# Fitting a minibinder around a target tyrosine

A tyrosine sits among the leucines and methionines of this binding site, offering both a ring to lean on and a hydroxyl for hydrogen bonds. It belongs to our target, an unannotated protein from an Actinomycetota bacterium, possibly just one domain of it.

Target sequence: MTAIAIDYGAVRIGVAREIAGTGMVAPLATVPPAEFESKLNEWIAEYGITEVYVGLPKSLSGAAGKQATVVSVWASELAKKYSSLNWYWVDERLTSVIAGRELSGMGKSTKEQRKIVDAYAAMLILEQAILQRDNEGVASAEIIE

Starting binder, with 70 residues and three helices: DMTKEEILKESFRAIYRYLKSLKDDGFDDEPIYNFGVYMLRRPYRKINGDVSEEEKEELREEMREFLRER

Computed backbone of the complex, before any changes:
């Protein structure tokens, strides 16, 4: 049993995975959205994925923004298609900012840096989700319908 | 049922698999090194509590070797 977390973007999707249900996380991939389902099928087969945590980028006002709408539609469609998996939202507002600041200057180009940051942001999302799961139980997580 | 040593080993395996994918994508050694050192310390710290300066140097040397074997 293994959870993954997703940091969705229109150009790049960052992904992290849980190590064999241990709560330890590692970066898994950064892929374009067009390749994501093919990779998800591979990861389900290789790692036995059962839980998917999707970052929800909320605005500073707490209202849904254009990006949050895009990721909501994308994730809801996948949750219906992969209904044997359990899909949950994670508030990613702080994790995305933290990842960008902690990794500032690591890449030689903006593109390299963004790819690394996306994978690391997915790790932070997954760490937050696992911490909440382990402390408060799975029922505390917001289900993606 | 995984021991702490097995969890650390599998965590390192997962991290190196990701770093290899960056190398295959044509990333320069410097960003791979910097990210790799940062990533390897995380599971080590979580399992062992802290990372000594000696242990940090060992992880840096492990990363240098990873990049050399290309």
């Amino acid at each position: 049993m293994t959870a993954i977390a997703i940091d969705y973007g229109a150009v790049r999707i960052g992904v992290a995975r849980e190590i064999a249900g241990t709560g330890m996380v590692a970066p898994l991939a950064t892929v374009p959205p067009a390749e994501f389902e093919s990779k998800l099928n591979e990861w389900i087969a290789e790692y036995g994925i059962t839980e998917v945590y999707v970052g929800l980028p909320k605005s500073l006002s707490g209202a849904a923004g254009k990006q949050a709408t895009v990721v909501s539609v994308w994730a809801s469609e996948l949750a219906k298609k992969y209904s044997s998996l359990n899909w949950y939202w994670v508030d990613e507002r702080l994790t995305s900012v933290i990842a960008g600041r902690e990794l500032s200057g690591m890449g030689k180009s903006t593109k390299e840096q963004r790819k690394i940051v996306d994978a690391y942001a997915a790790m932070l999302i997954l760490e937050q989700a696992i911490l909440q799961r382990d402390n408060e139980g799975v029922a505390s997580a917001e289900i993606i319908e | 049922d995984m021991t702490k040593e097995e969890i650390l080993k599998e965590s390192f395996r997962a991290i190196y698999r990701y770093l290899k994918s960056l190398k295959d994508d044509g990333f320069d050694d410097e960003p791979i090194y910097n990210f790799g050192v940062y990533m390897l310390r995380r599971p080590y710290r979580k399992i062992n509590g802290d990372v000594s300066e000696e242990e940090k140097e060992e992880l840096r040397e492990e990363m240098r070797e990873f990049l050399r074997e290309r």

That tyrosine is the target's Tyr120, and it faces the binder's second helix. Every structure and outcome here comes from computer prediction, with nothing measured in an experiment. Each mutant edits the best binder so far, called the reference.

## What follows from serine 11 to threonine, tyrosine 18 to phenylalanine, phenylalanine 27 to valine and proline 31 to aspartate?

Prediction: This is a better predicted binder, and it becomes the reference. On the binder's first helix, Thr11 settles against target Met24, while Phe18 gives up a hydrogen bond to target Thr30 but keeps its nonpolar bed of Pro27, Leu28, Ala29 and Ala119. The binder's loop loses packing at Val27, yet its Asp28 no longer lies near target Glu112. Reduced repulsion may help, though no edit is isolated.

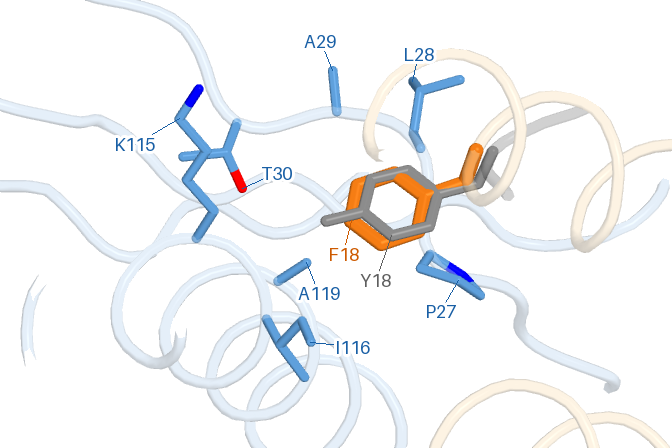
Tyrosine 18 to phenylalanine, old side chain gray and new orange, with target residues including Pro27, Thr30 and Ala119 in blue. Each close-up shows one of several predicted models, with close polar atoms joined by dashes; the discussion ignores those that don't recur across predictions.

## What about isoleucine 7 to tyrosine, glutamate 10 to aspartate, phenylalanine 18 to tyrosine and isoleucine 47 to valine?

Prediction: The modelled interaction gets much weaker. Binder Tyr18 regains the bond to target Thr30, but the shorter Val47 lets go of target Met24, and binder Leu22 leaves target Ile116. The lost nonpolar packing may outweigh the hydrogen bond.

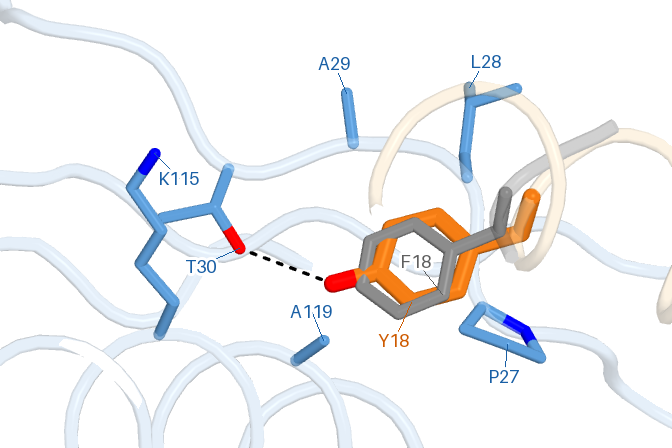
Phenylalanine 18 to tyrosine, near target Pro27, Ala29 and Thr30.

## How do glutamate 10 to aspartate, alanine 14 to proline, aspartate 25 to arginine and tyrosine 38 to serine fare?

Prediction: The predicted effect is strongly negative. The binder cannot be placed reliably, so we can only reason from the old structure. Proline may disrupt its first helix, Arg25 puts a positive charge where aspartate paired with target Lys115, and Ser38 lacks the ring that met target Tyr120.

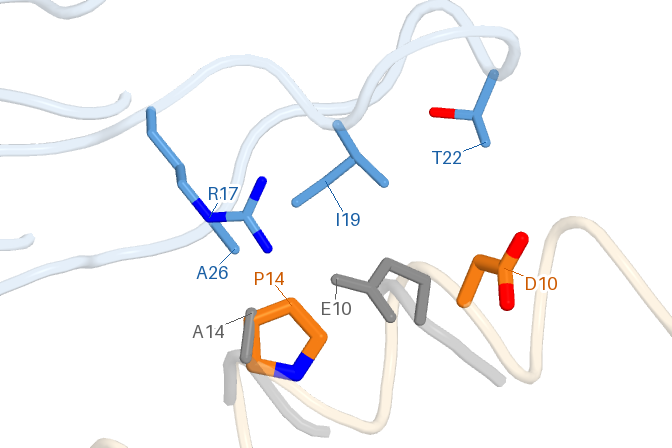
Alanine 14 to proline and glutamate 10 to aspartate, with target Arg17, Ile19 and Ala26.

## What comes of threonine 11 to serine, aspartate 31 to alanine, asparagine 34 to aspartate and proline 43 to leucine?

Prediction: The modelled interaction is essentially unchanged, and the reference stays. Binder Ser11 loosens from target Met24, while Ala31 finds target Gln113. Binder Asp34 and Leu43 keep their predecessors' partners, Met106 and Met24, so small gains and losses may cancel.

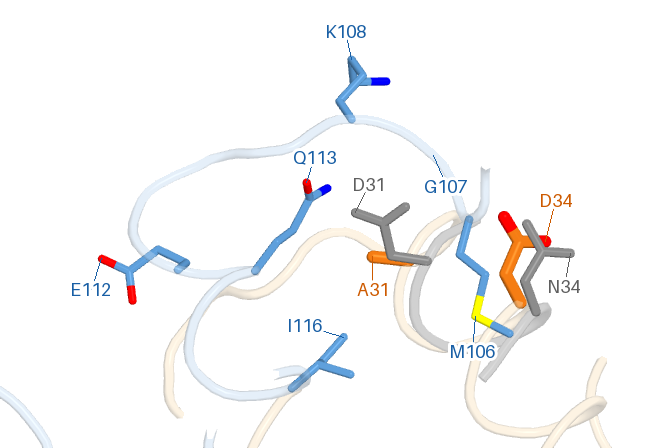
Aspartate 31 to alanine and asparagine 34 to aspartate, with target Met106 and Gln113.

## What do you expect of glutamate 10 to glycine, phenylalanine 18 to tryptophan, phenylalanine 35 to glutamate and arginine 42 to tryptophan?

Prediction: We get a far poorer predicted binder. On its second helix, Phe35 lies against target Leu103, Met106, Ile116 and Tyr120; glutamate keeps only Ile116 and brings charge to a greasy patch, which is probably costly. Binder Trp42 forfeits arginine's hydrogen bond to target Tyr120 and salt bridge to Glu127, while binder Trp18 trades target Ala29 for Ile116.

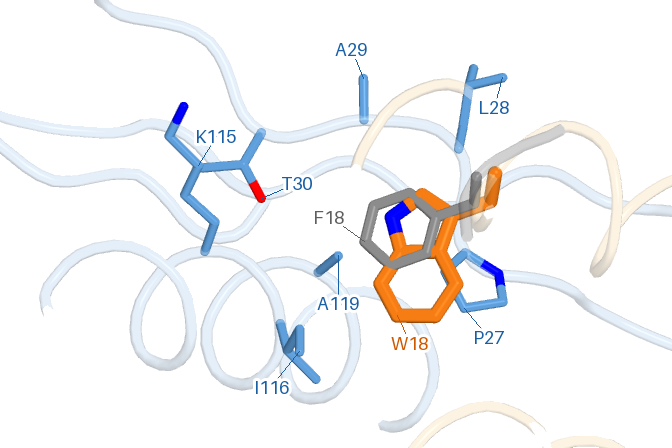
Phenylalanine 18 to tryptophan, beside target Pro27, Ala29 and Ile116.

## Where do aspartate 28 to asparagine, methionine 39 to phenylalanine, proline 43 to phenylalanine and lysine 46 to phenylalanine lead?

Prediction: They lead to a much weaker modelled interaction. The new rings all reach target Met24, but binder Ile7 and Ile47 lose it, and the salt bridge from binder Lys46 to target Glu127 disappears. The rings may crowd out side chains that already fit.

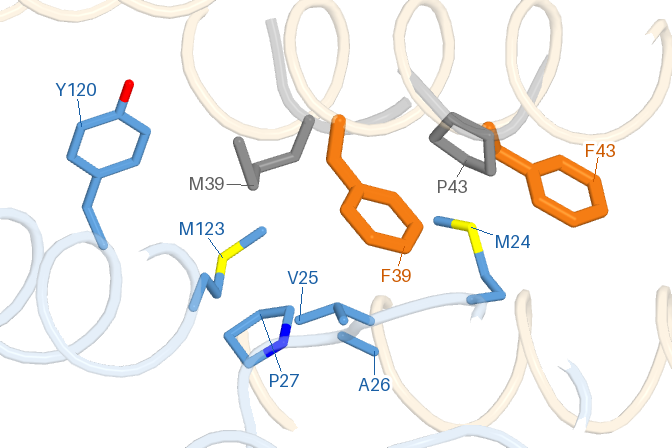
Methionine 39 to phenylalanine and proline 43 to phenylalanine, near target Met24, Pro27 and Met123.

## What happens with threonine 11 to tyrosine, aspartate 28 to serine, tyrosine 38 to phenylalanine and methionine 63 to valine?

Prediction: The predicted effect is negative. Binder Tyr11 spreads from target Met24 onto Val25 and Ala26, while binder Lys46 and Ile47 lose Met24, perhaps displaced by its bulk. Binder Phe38 drops the hydrogen bond to target Tyr120 and gains Leu103. The other edited positions make no lasting contact.

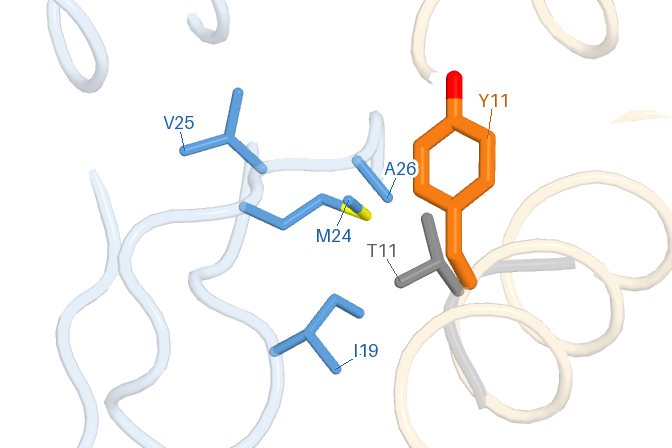
Threonine 11 to tyrosine, alongside target Met24, Val25 and Ala26.

## What about arginine 13 to lysine, tyrosine 38 to phenylalanine, proline 43 to alanine and tyrosine 44 to threonine?

Prediction: The modelled interaction gets stronger, making this mutant the reference. Without its hydroxyl, binder Phe38 rests against target Leu103 and Met106 as well as Tyr120, surroundings that suit a plain ring. Binder Ala43 only grazes target Met24, and binder Lys13 and Thr44 have no steady partners. Phe38 also appears in the previous, poorer mutant, so the accompanying edits evidently matter.

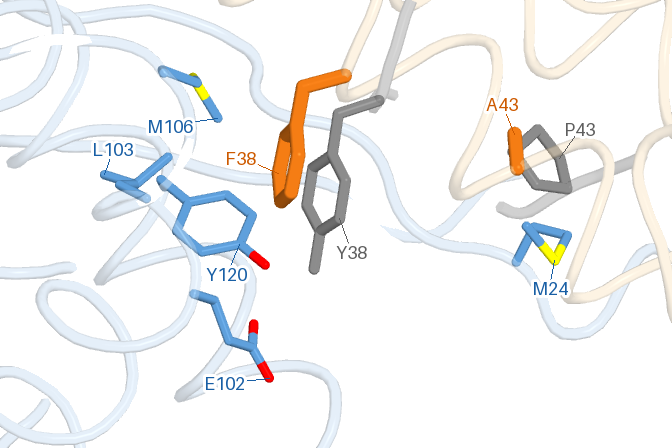
Tyrosine 38 to phenylalanine and proline 43 to alanine, with target Met24, Leu103, Met106 and Tyr120.

## How do methionine 2 to tyrosine, aspartate 31 to asparagine, alanine 43 to glutamine and isoleucine 47 to methionine fare?

Prediction: The predicted effect is about neutral, so the reference stands. In that reference, binder Asp31 hydrogen-bonds to target Ser109 and Thr110. Asparagine loses those bonds, but binder Gln43 bonds to the backbone of target Val25 and Tyr2 adds target Ala20, possibly compensating.

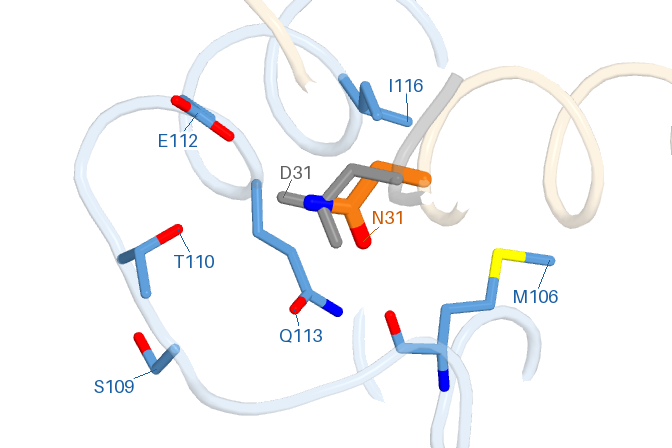
Aspartate 31 to asparagine, near target Met106, Ser109 and Thr110.

## What follows from alanine 14 to leucine, aspartate 25 to tryptophan, asparagine 34 to valine and lysine 46 to valine?

Prediction: This mutant is a much poorer predicted binder. Its Leu14 reaches beyond target Ile19 to the target's Arg17 and Ala26, but Trp25 cannot keep the salt bridge to target Lys115. Binder Val34 loses asparagine's hydrogen bonds to target Thr110 and the Met106 backbone. Extra nonpolar surface seems a poor substitute for these polar links.

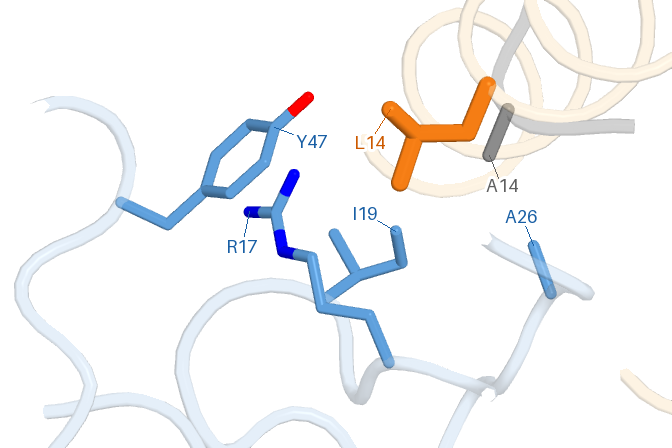
Alanine 14 to leucine, among target Arg17, Ile19 and Ala26.

## What do you expect of phenylalanine 18 to tryptophan, glutamate 30 to glutamine, phenylalanine 38 to tyrosine and arginine 42 to glutamine?

Prediction: Here the modelled interaction gets weaker. Binder Gln42, shorter than arginine and uncharged, loses target Tyr120, Met123 and Glu127, a likely cost. Binder Tyr38 regains its bond to target Tyr120 but leaves Leu103 and Met106, and binder Trp18 again swaps target Ala29 for Ile116.

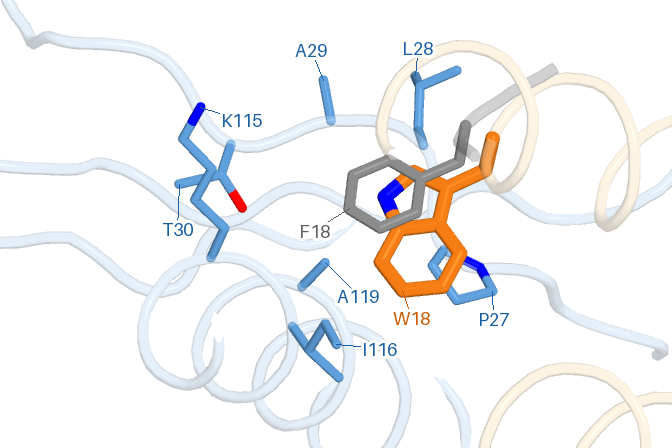
Phenylalanine 18 to tryptophan, with target Leu28, Ala29 and Ile116.

## What comes of arginine 17 to phenylalanine, phenylalanine 18 to serine, phenylalanine 35 to alanine and methionine 39 to isoleucine?

Prediction: The predicted effect is large and negative, and no dependable arrangement of the complex emerges. Shrinking binder Phe18 and Phe35 presumably hollows out the nonpolar core around target Pro27. Phenylalanine also cannot reproduce binder Arg17's salt bridge to target Glu46 or its hydrogen bond to target Tyr47.

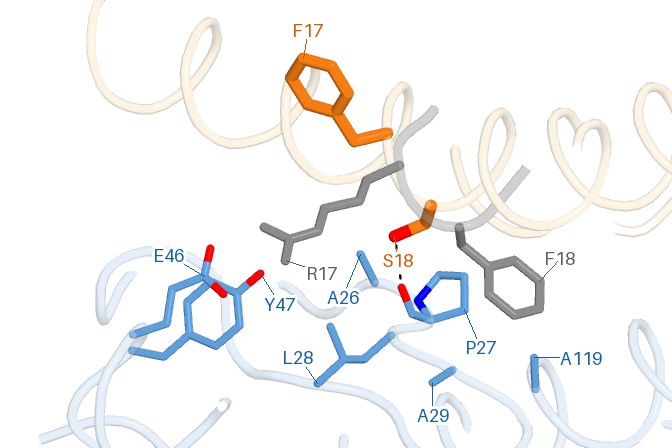
Phenylalanine 18 to serine and arginine 17 to phenylalanine, with target Pro27, Glu46 and Tyr47.

## Where do methionine 2 to glutamine, glutamate 10 to aspartate, leucine 22 to alanine and arginine 42 to tyrosine lead?

Prediction: The result is a far poorer predicted binder, which sits differently on the target. Its Tyr42 hydrogen-bonds to target Glu127 in place of a salt bridge and loses target Tyr120. Its small Ala22 meets target Lys115 instead of Ile116. Either loss might let the binder slide.

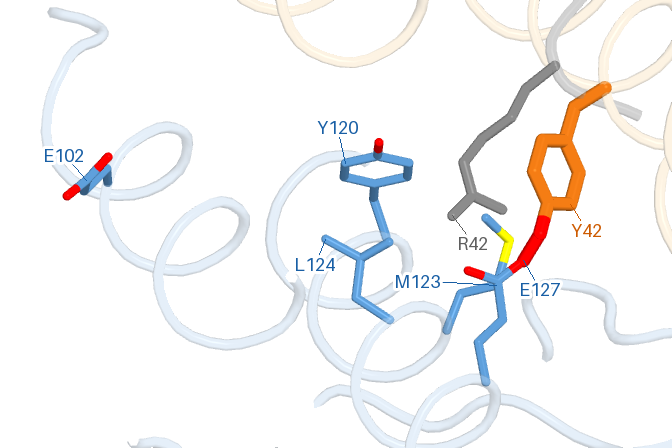
Arginine 42 to tyrosine, near target Tyr120, Met123 and Glu127.

## What happens with aspartate 1 to serine, arginine 45 to lysine, leucine 59 to isoleucine and glutamate 65 to aspartate?

Prediction: The modelled interaction hardly changes, and we keep the reference. None of these binder positions engages the target steadily, before or after, which probably explains the indifference.

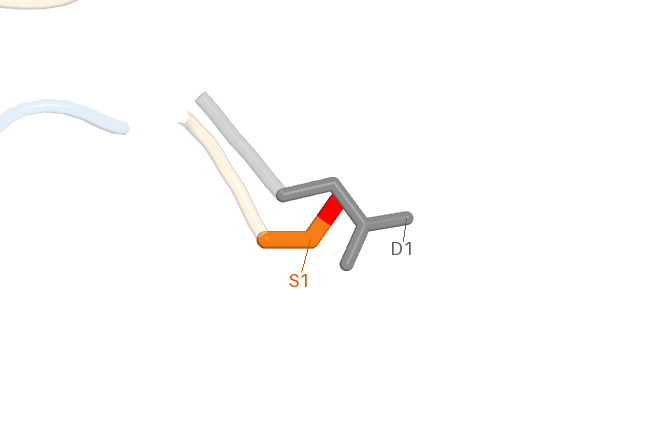
Aspartate 1 to serine, with no target residue near enough to draw.

## What about alanine 14 to asparagine, phenylalanine 18 to tyrosine, aspartate 31 to serine and phenylalanine 38 to tryptophan?

Prediction: Together they have a negative predicted effect. Binder Asn14 hydrogen-bonds to target Arg17, Tyr18 bonds to target Thr30 and the Lys115 backbone, and Trp38 adds target Glu102. However, binder Ser31 loses target Ser109 and Thr110, and Phe35 slips off target Pro27. The new bonds apparently fail to repay the disturbance.

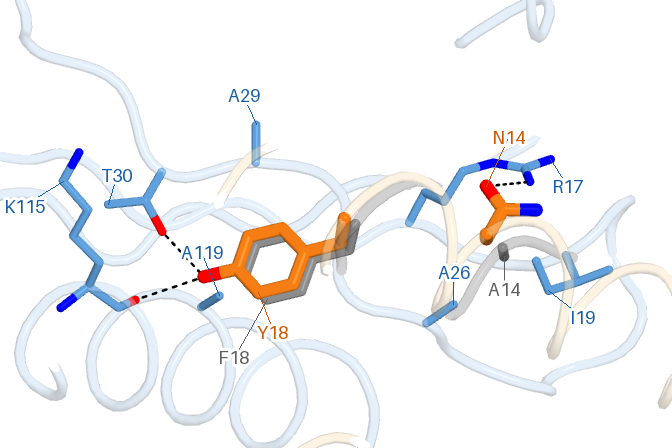
Phenylalanine 18 to tyrosine and alanine 14 to asparagine, with target Arg17, Thr30 and Lys115.

## How do methionine 2 to phenylalanine, phenylalanine 18 to leucine, aspartate 25 to glutamate and phenylalanine 38 to isoleucine fare?

Prediction: They give a much poorer predicted binder, too uncertainly placed for us to read its contacts. Leucine and isoleucine are still hydrophobic, so the patches around target Pro27 and Tyr120 may need the breadth of a flat ring as well.

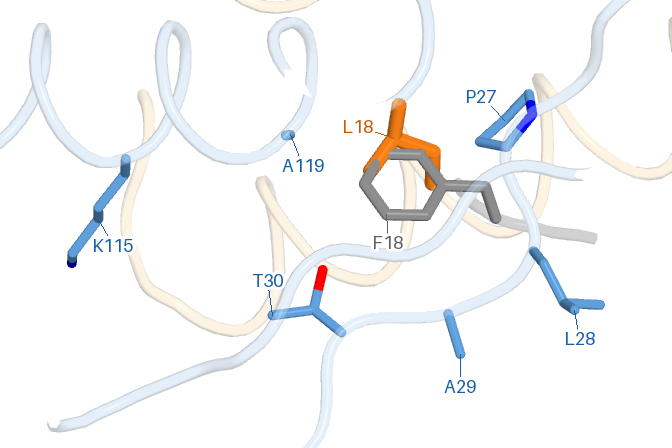
Phenylalanine 18 to leucine, with target Pro27, Leu28 and Ala119.

## What follows from alanine 14 to methionine, aspartate 25 to glutamate, aspartate 31 to threonine and phenylalanine 38 to arginine?

Prediction: The modelled interaction weakens. Binder Met14 extends to target Leu28 and Tyr47, and Glu25 preserves the salt bridge to target Lys115. The cost may lie with binder Arg38, which abandons target Met106 and Tyr120 while bonding to the Glu102 backbone, or with binder Thr31, which loses target Ser109 and Thr110.

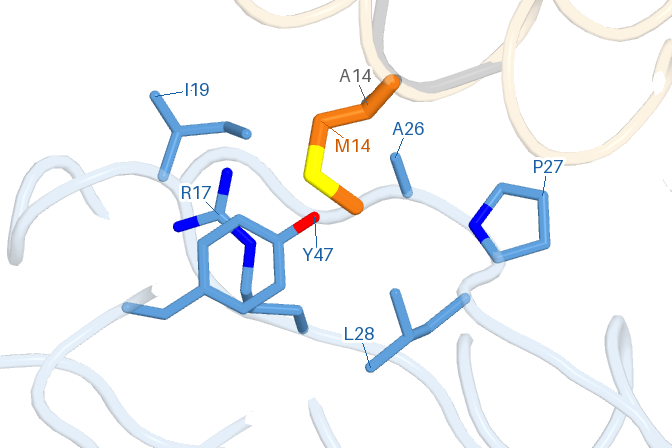
Alanine 14 to methionine, among target Ile19, Leu28 and Tyr47.

## What do you expect of methionine 2 to leucine, alanine 14 to phenylalanine, phenylalanine 18 to tyrosine and asparagine 34 to glutamine?

Prediction: The predicted effect is negative. The binder's longer Gln34 still touches target Met106 but loses asparagine's hydrogen bonds, and its Tyr18 gains none. Binder Phe14 leans on target Arg17, which now lies near the binder's own Arg17, so repulsion may contribute.

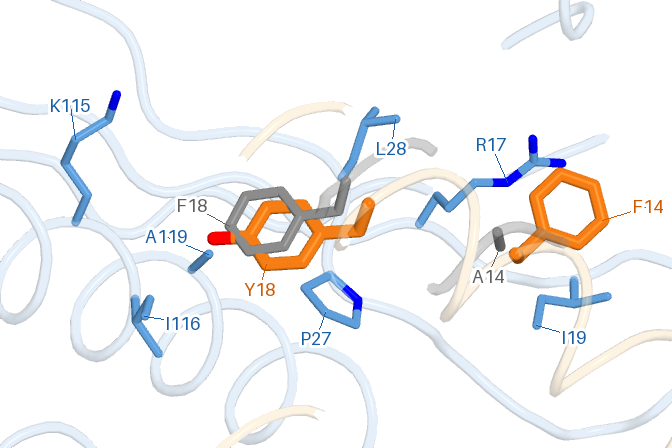
Phenylalanine 18 to tyrosine and alanine 14 to phenylalanine, with target Arg17, Ile19 and Pro27.

## What does this target want from a binder?

The best predicted binder combines the edits of the first and eighth mutants, carrying Thr11, Lys13, Phe18, Val27, Asp31, Phe38, Ala43 and Thr44.

Its sequence: DMTKEEILKETFKAIYRFLKSLKDDGVDDEDIYNFGVFMLRRATRKINGDVSEEEKEELREEMREFLRER

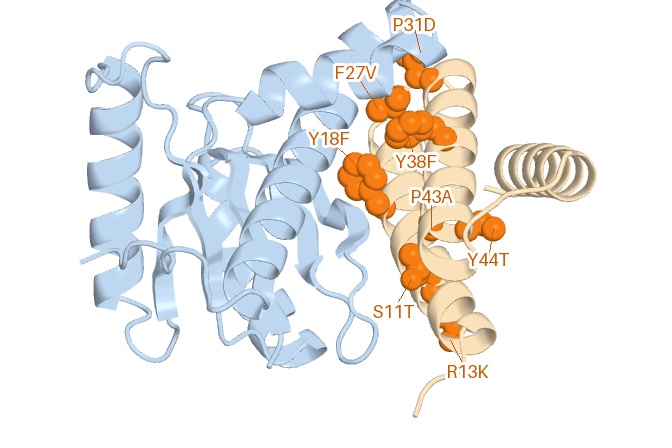
The final complex, target pale blue and binder pale orange, with side chains that differ from the start as orange spheres.

Because edits come in groups, each preference is an inference. The predictions favor an aromatic, nonpolar core: binder Phe18 on the target strand from Pro27 to Ala29, and binder Phe35 and Phe38 against target Leu103, Met106 and Tyr120. Binder Leu22, Met39 and Ile47 extend this packing to target Ile116, Met123 and Met24, respectively.

Around that core, they favor matched polar partners: binder Arg17 with target Glu46, Asp25 with target Lys115, Arg42 with target Tyr120 and Glu127, and Asn34 and the more replaceable Asp31 with target Thr110.

They also favor small side chains at binder positions 11 and 14. They disfavor shrinking the core rings, replacing them with charges or tryptophan, crowding target Met24 with aromatics, and trading away snug packing for an extra hydrogen bond.